# Substitutions in a minibinder directed at the methyltransferase tpcH

A binder for this site on the Colletotrichum methyltransferase tpcH must cover nonpolar side chains on strands and neighbouring helices while accommodating the charged residues and backbone hydrogen-bonding groups among them. The target shown may be a single domain of the enzyme, and the minibinder has 70 residues. All structures and binding changes are computed, not measured.

Target: MFRILKPGGRLATSTWAFEGWVPGTFEALTNLSLPNQKPVAWPQESCQLTRIWSPGMWDSDYFTAAMYKNVGFKDVRPDVVSDPVLFHSPEQFCAVYQGLQFSVVEKYWSKEEKEKLTPRLAETFTKYLRKKHNGDPFGFERSFVVCSGTKPLK

Starting binder: GYPIGIFLDKKGDVKFIDFDEDLEDFDSDDIELLEDDDDGIKIYEIKKDNKTVTIIQNPGMNIAIQNDDN

In the starting model, the binder's sixth strand makes backbone hydrogen bonds with target Arg10, Ala12 and Ser14, and its first two strands lay side chains across the target's sheet. Each mutant is made from, and compared with, the best design so far, called the incumbent. Substitutions always refer to the binder.

## 1. Phe16His

The Phe16His mutant is predicted to lose interaction strength against the incumbent. In the second strand, binder Phe16 rests against target Ser14, Phe144 and Val146. With histidine, the model finds no reliable binding arrangement, suggesting that a polar ring is poorly suited to this largely nonpolar patch.

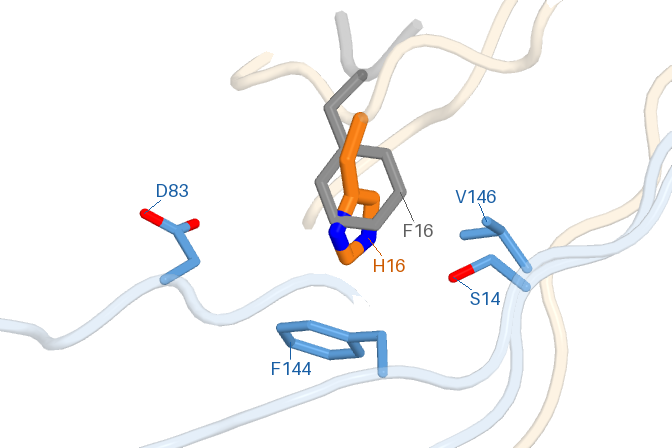
Phe16His is shown near target Ser14, Phe144 and Val146, with the old side chain in gray, the new one in orange and target residues in blue. Each close-up shows one of several predicted models, with close polar atoms joined by dashes; the text follows the consensus of the predictions, so the two can differ.

## 2. Leu8Lys/Asn62Lys/Ala64Met

Predicted affinity for Leu8Lys/Asn62Lys/Ala64Met goes down sharply. Binder Leu8, in the first strand, lies against target Arg10 and Ala12, while sixth-strand Asn62 and Ala64 pair with the target backbone at Ser14 and Ala12. The mutant cannot be placed with confidence. Positive charge near target Arg10 or longer side chains along the paired strand could be responsible.

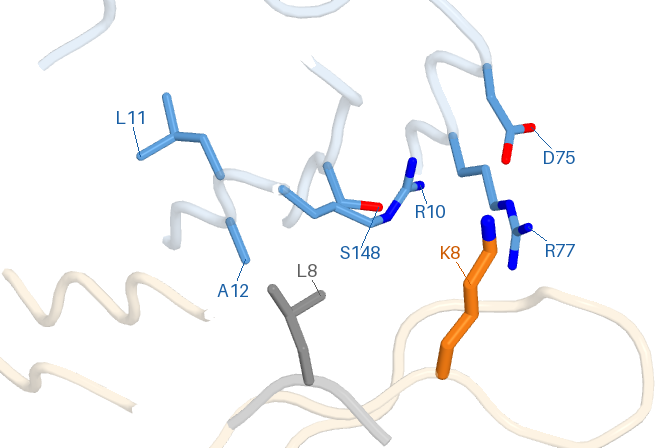
Leu8Lys is shown on the earlier design's pose, near target Arg10, Leu11 and Ala12.

## 3. Pro59Ala/Asn62Glu

The modelled interaction between the target and Pro59Ala/Asn62Glu suffers greatly. Binder Pro59 sits in a loop against target Trp53, and the Asn62 side chain hydrogen-bonds to target Ser14. No dependable pose remains. Alanine may loosen the loop, and glutamate may be costly to bury, but their effects are not separated.

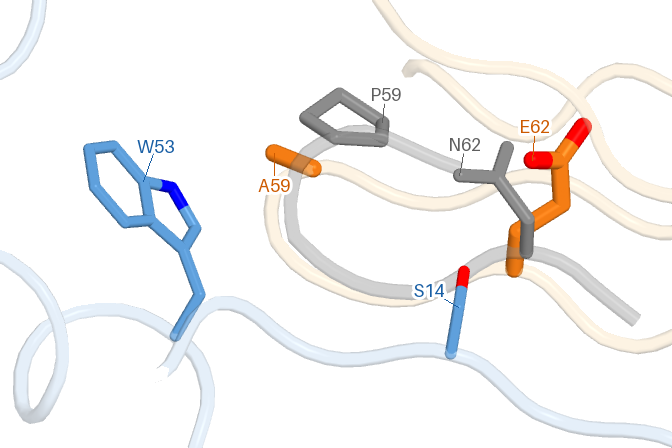
Pro59Ala and Asn62Glu are shown with target Trp53 and Ser14.

## 4. Pro59Thr/Asn67Asp

According to the structural model, Pro59Thr/Asn67Asp greatly decreases binding, leaving the pose uncertain. Proline again gives up its place against target Trp53. Sixth-strand Asn67 contacts target Leu5 and Lys6 and hydrogen-bonds to the Lys6 backbone. Aspartate lacks the amide's ability to donate a hydrogen bond, which may contribute.

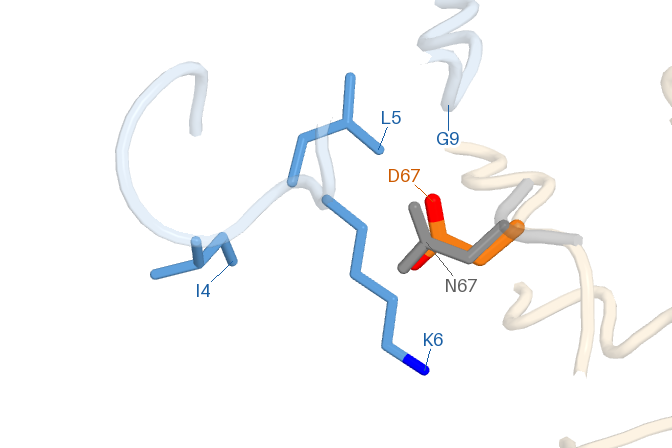
Asn67Asp is shown with target Ile4, Leu5 and Lys6.

## 5. Leu8Ala/Gly60Arg/Ala64Val

Predicted binding with Leu8Ala/Gly60Arg/Ala64Val worsens severely, and no trustworthy arrangement emerges. Alanine shortens the side chain that covers target Arg10 and Ala12. Arginine adds bulk where a loop glycine only grazes target Trp16 and Trp53, and valine adds branching to the paired strand. Any of these could disturb the fit.

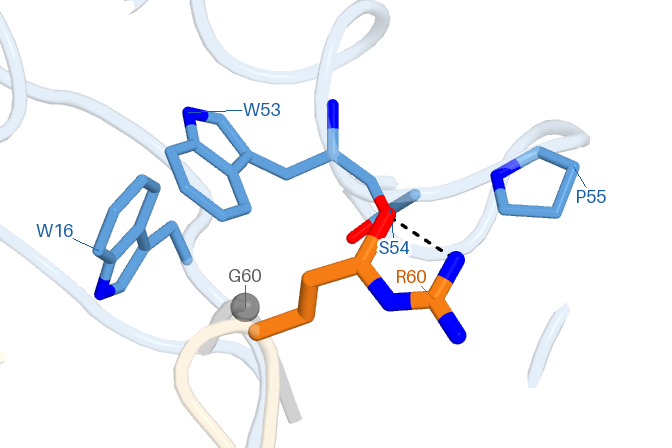
Gly60Arg is shown with target Trp16, Trp53 and Ser54.

## 6. Asp13Asn/Ile65Ala/Gln66Met

For Asp13Asn/Ile65Ala/Gln66Met, the predicted outcome is a gain of affinity, and this mutant becomes the incumbent. In the second strand, Asn13 replaces a salt bridge to target Arg77 with a hydrogen bond. In the sixth, Ala65 keeps contact with target Ile4 but not Leu5, and Met66 preserves the backbone pairing with target Arg10.

Binder Leu8 now reaches target Leu11, Met61 reaches target Trp58, and Asn67 bonds to the backbone of target Ile4, although binder Lys11 and the Asn62 side chain lose hydrogen bonds. The strands may settle more favorably, but no single substitution can be credited.

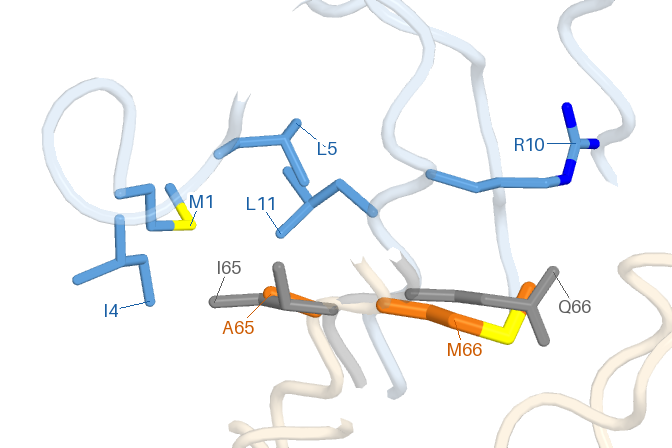
Ile65Ala and Gln66Met are shown with target Ile4, Leu5 and Arg10.

## 7. Leu8Phe/Gly60Glu/Ile63Leu

The Leu8Phe/Gly60Glu/Ile63Leu mutant makes a weaker predicted interaction than the incumbent. Phe8 covers target Arg10, Leu11 and Ala12 as leucine does, Leu63 retains target Met1 and Thr13, and Glu60 gains contact with target Trp53. These contacts do not explain the loss.

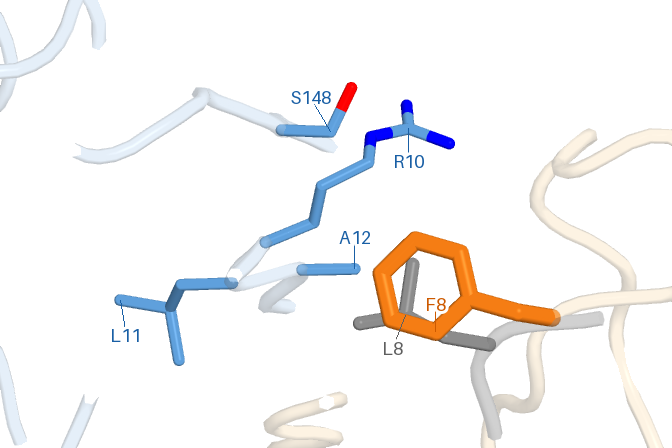
Leu8Phe is shown with target Arg10, Leu11 and Ala12.

## 8. Leu8Gly

Predicted affinity for Leu8Gly falls. Glycine makes none of leucine's steady contacts with target Arg10, Leu11 and Ala12. Binder Ile6 also leaves target Ala12 and Thr13, and binder Gly12 loses its backbone hydrogen bond to target Arg10. This isolated substitution suggests that Leu8 helps hold the neighbouring residues against the target.

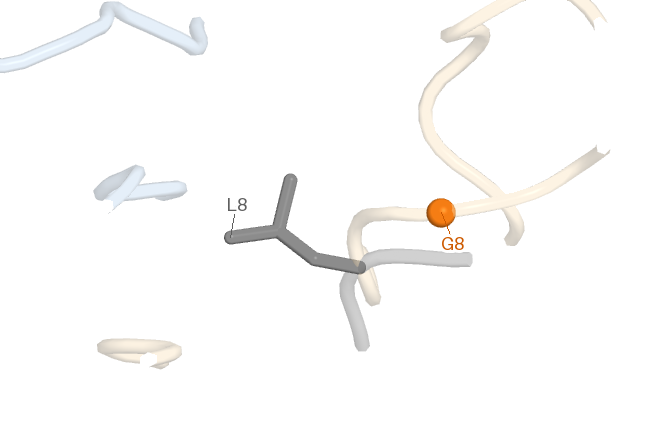
Leu8Gly is shown with the old binder laid onto the new pose and no target residue close enough to be drawn.

## 9. Asp68Glu

The computed interaction between the target and Asp68Glu suffers. Either acid, at the end of the sixth strand, only brushes target Lys6. Binder Met61 loses contact with target Thr13, and Ala65 with target Ile4. A small shift of the strand is possible, but the local contacts offer no cause.

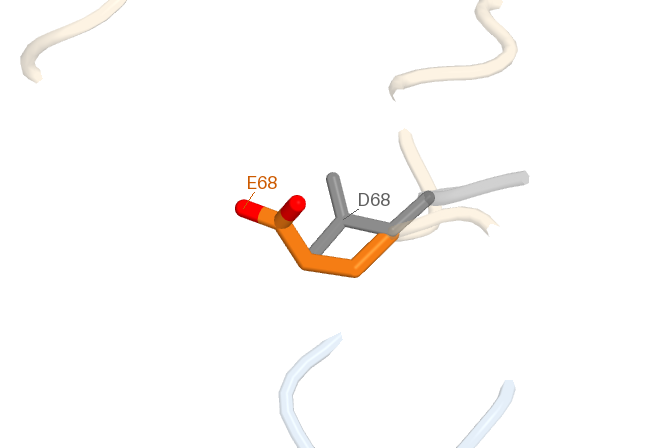
Asp68Glu is shown with no target residue close enough to be drawn.

## 10. Ala65Asp/Asp68Leu

According to the model, Ala65Asp/Asp68Leu strongly reduces binding, and the binder has no well-defined position. Aspartate brings charge to the spot where Ala65 meets nonpolar target Ile4, a plausible penalty. Leu68 simultaneously removes an acid near target Lys6, so the blame cannot be assigned.

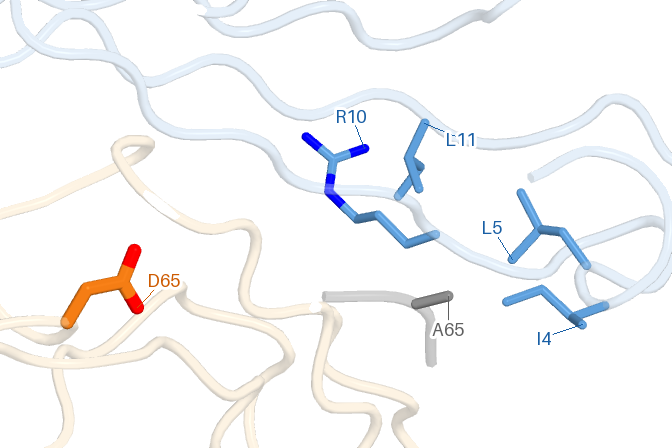
Ala65Asp is shown on the earlier design's pose, near target Ile4, Leu5 and Leu11.

## 11. Ile4Ala/Ile6Gln

Predicted binding with Ile4Ala/Ile6Gln worsens. In the first strand, binder Ile4 lies against target Arg142 and Phe144, whereas alanine scarcely reaches Phe144. Gln6 retains target Ser14 but gives up Ala12 and Thr13. Binder Leu8, Gly12 and Val14 also lose contacts, consistent with the two isoleucines supporting a shared nonpolar face.

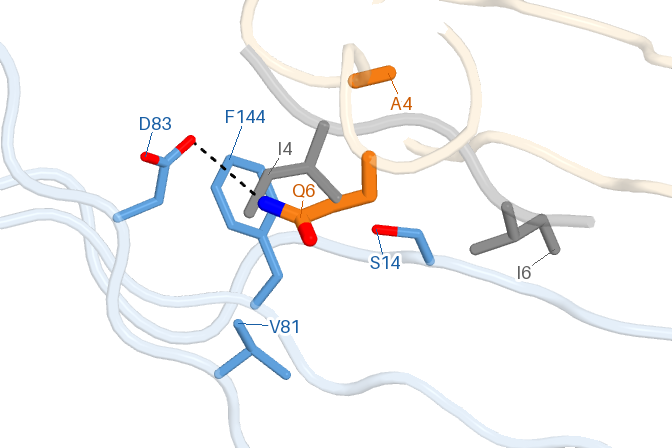
Ile4Ala and Ile6Gln are shown with target Ser14, Val81 and Phe144, the old binder being laid onto the new pose.

## 12. Phe16Leu

The predicted outcome for Phe16Leu is higher affinity, making it the new incumbent. Phenylalanine here contacts target Val81, Phe144 and Val146, while leucine keeps only Val81, and binder Ile63 loses target Thr13. The contacts therefore do not account for the gain. Together with Phe16His, the result suggests that this position favors a nonpolar side chain but needs no ring.

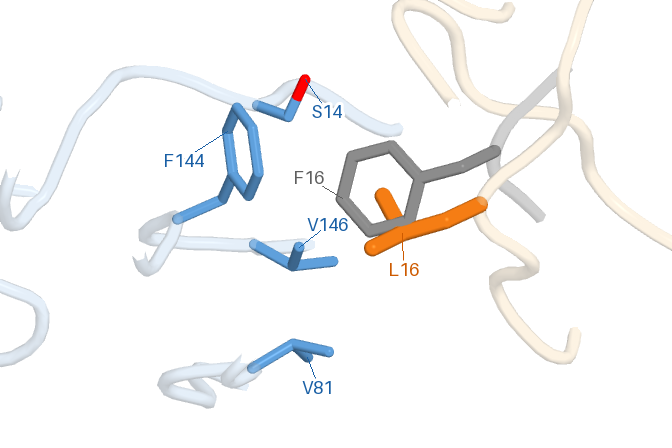
Phe16Leu is shown with target Val81, Phe144 and Val146.

## 13. Pro3Glu/Asn13Asp

The Pro3Glu/Asn13Asp mutant roughly keeps the predicted strength of the incumbent, which is retained. Asp13 restores the salt bridge to target Arg77, which Asn13 only skims in this incumbent. Glu3 loses the loop proline's marginal contact with target Arg142, while the backbone of binder Tyr2 bonds to that residue. The salt bridge seems to add little, unless Pro3Glu offsets it.

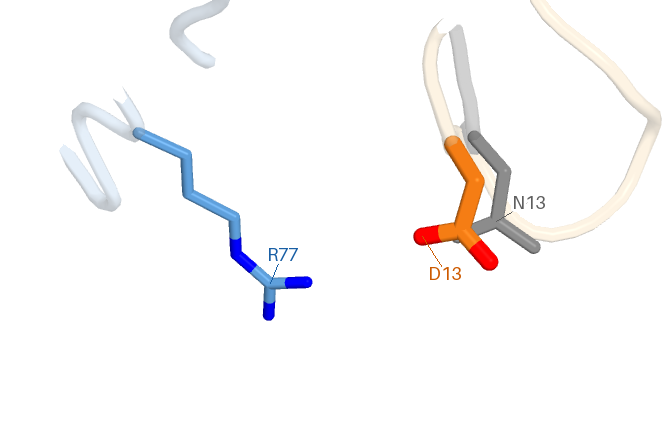
Asn13Asp is shown with target Arg77.

## 14. Ile63Val/Asp68Trp

Predicted affinity for Ile63Val/Asp68Trp drops steeply, with no credible pose. Valine shortens the side chain that meets target Met1, and tryptophan replaces the acid near target Lys6 with a bulky ring. The conservative appearance of Ile63Val does not exclude it as a cause.

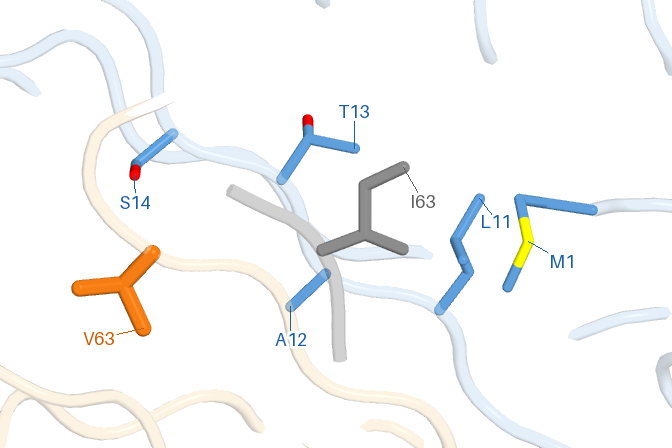
Ile63Val is shown on the earlier design's pose, near target Met1, Leu11 and Thr13.

## 15. Gly1Ser/Gln57His

The modelled interaction between the target and Gly1Ser/Gln57His benefits, and both substitutions enter the incumbent. Unlike glycine, N-terminal Ser1 lightly touches Val96 and Gly99 on a target helix. Position 57, in the fifth strand, makes no steady target contact with either residue. Binder Leu16 gains target Asp83 and Pro59 gains target Trp16, while Met61 loses target Thr13 and Trp58. The effect may be indirect, as these contacts give no clear explanation.

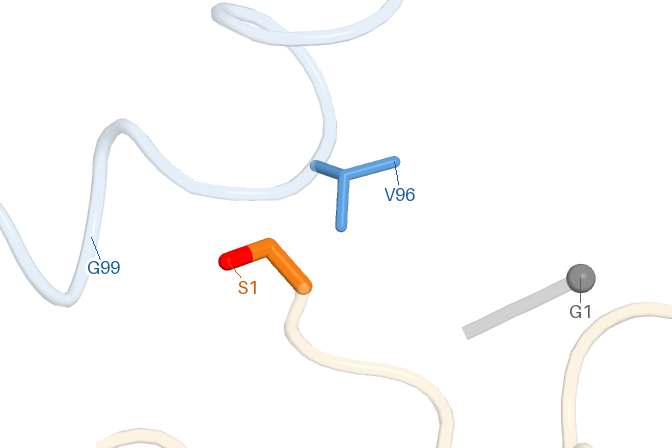
Gly1Ser is shown with target Val96 and Gly99, the old binder being laid onto the new pose.

## 16. Tyr2Asp/Ile63Thr/Ala65Ile

According to the structural model, Tyr2Asp/Ile63Thr/Ala65Ile greatly weakens binding. Binder Tyr2 nestles against target Trp16, Tyr97 and Leu100 and hydrogen-bonds to Trp16, Glu19 and Arg142. Aspartate forms a salt bridge with Arg142, but abandons the nonpolar contacts and approaches the like charge of Glu19.

Thr63 still meets target Met1, and Ile65 contacts target Ile4 and Leu5 more firmly than alanine, while binder Val14, Pro59 and Asn67 lose contacts. Removing the tyrosine is the likeliest cause, though it is not tested alone.

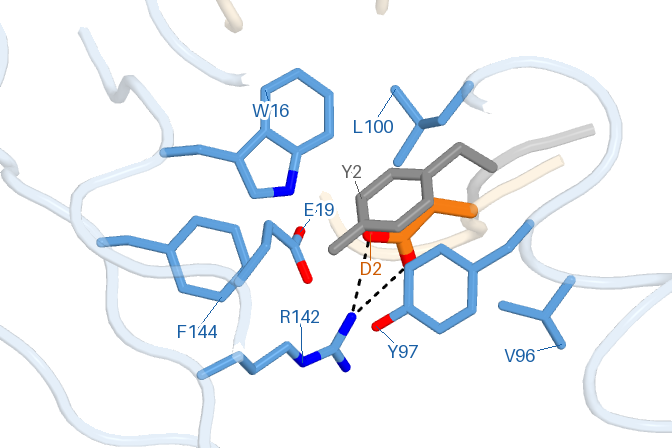
Tyr2Asp is shown with target Trp16, Glu19, Tyr97, Leu100 and Arg142.

## 17. Ile6His/Thr54Val/Gly60Tyr

Predicted binding with Ile6His/Thr54Val/Gly60Tyr worsens greatly. His6 keeps the isoleucine's contacts and adds hydrogen bonds to target Ser14 and the Ala12 backbone. Fifth-strand Val54 loses the threonine's contact with target Ile4. Tyr60 meets target Trp53, but binder Pro59 leaves target Trp16 and Tyr2 loses its hydrogen bond there. Burying a polar ring or crowding the loop may outweigh the new contacts.

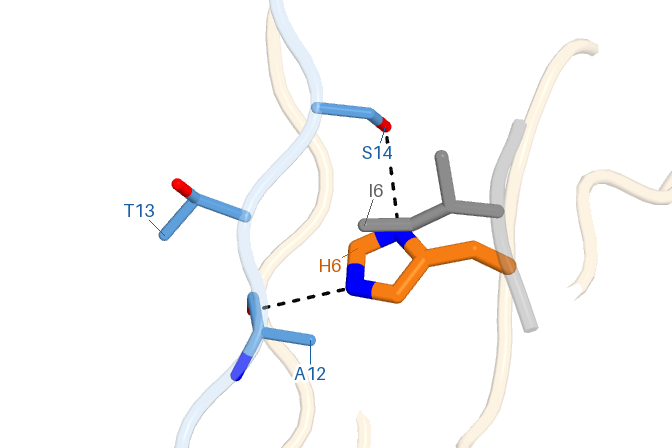
Ile6His is shown with target Ala12, Thr13 and Ser14.

## The resulting design

The best design is mutant 15, which carries Gly1Ser/Asp13Asn/Phe16Leu/Gln57His/Ile65Ala/Gln66Met. It has a confidently modelled interface and is predicted to bind far better than the starting design.

Final binder: SYPIGIFLDKKGNVKLIDFDEDLEDFDSDDIELLEDDDDGIKIYEIKKDNKTVTIIHNPGMNIAAMNDDN

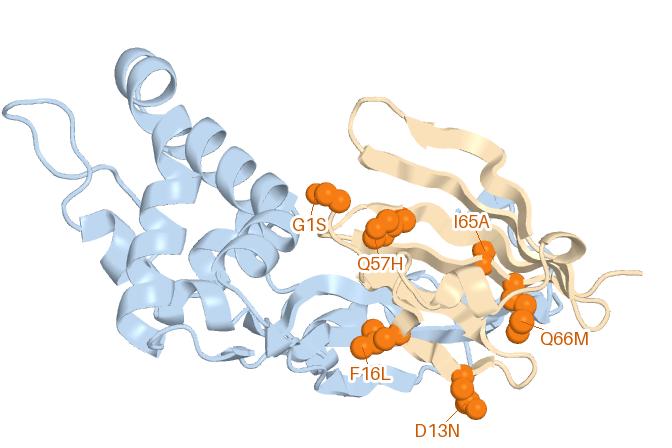
The whole final complex is shown with the target in pale blue, the binder in pale orange and side chains that differ from the start as orange spheres.

## What the target favors

The predictions favor a binder strand whose backbone at positions 62, 64 and 66 pairs with target Ser14, Ala12 and Arg10, ending with an amide at 67 that bonds to the backbone of target Ile4 and Lys6. Beside it, they favor aliphatic side chains: binder Ile4, Ile6, Leu8, Val14 and Leu16 cover the target's sheet, and Ile63 meets target Met1. Binder Tyr2 supplies both a ring and hydrogen bonding around target Trp16. The single substitutions give the clearest support, for leucine at 8 and 16 and for aspartate over glutamate at 68.

The predictions disfavor polar replacements on the nonpolar face and removal of the Leu8 side chain. More tentatively, because these changes occur only in combination, they disfavor replacing binder Pro59, enlarging Gly60 or Ala64, and placing charge at 62, 65 or 67. An added salt bridge or hydrogen bond does not by itself ensure better predicted binding.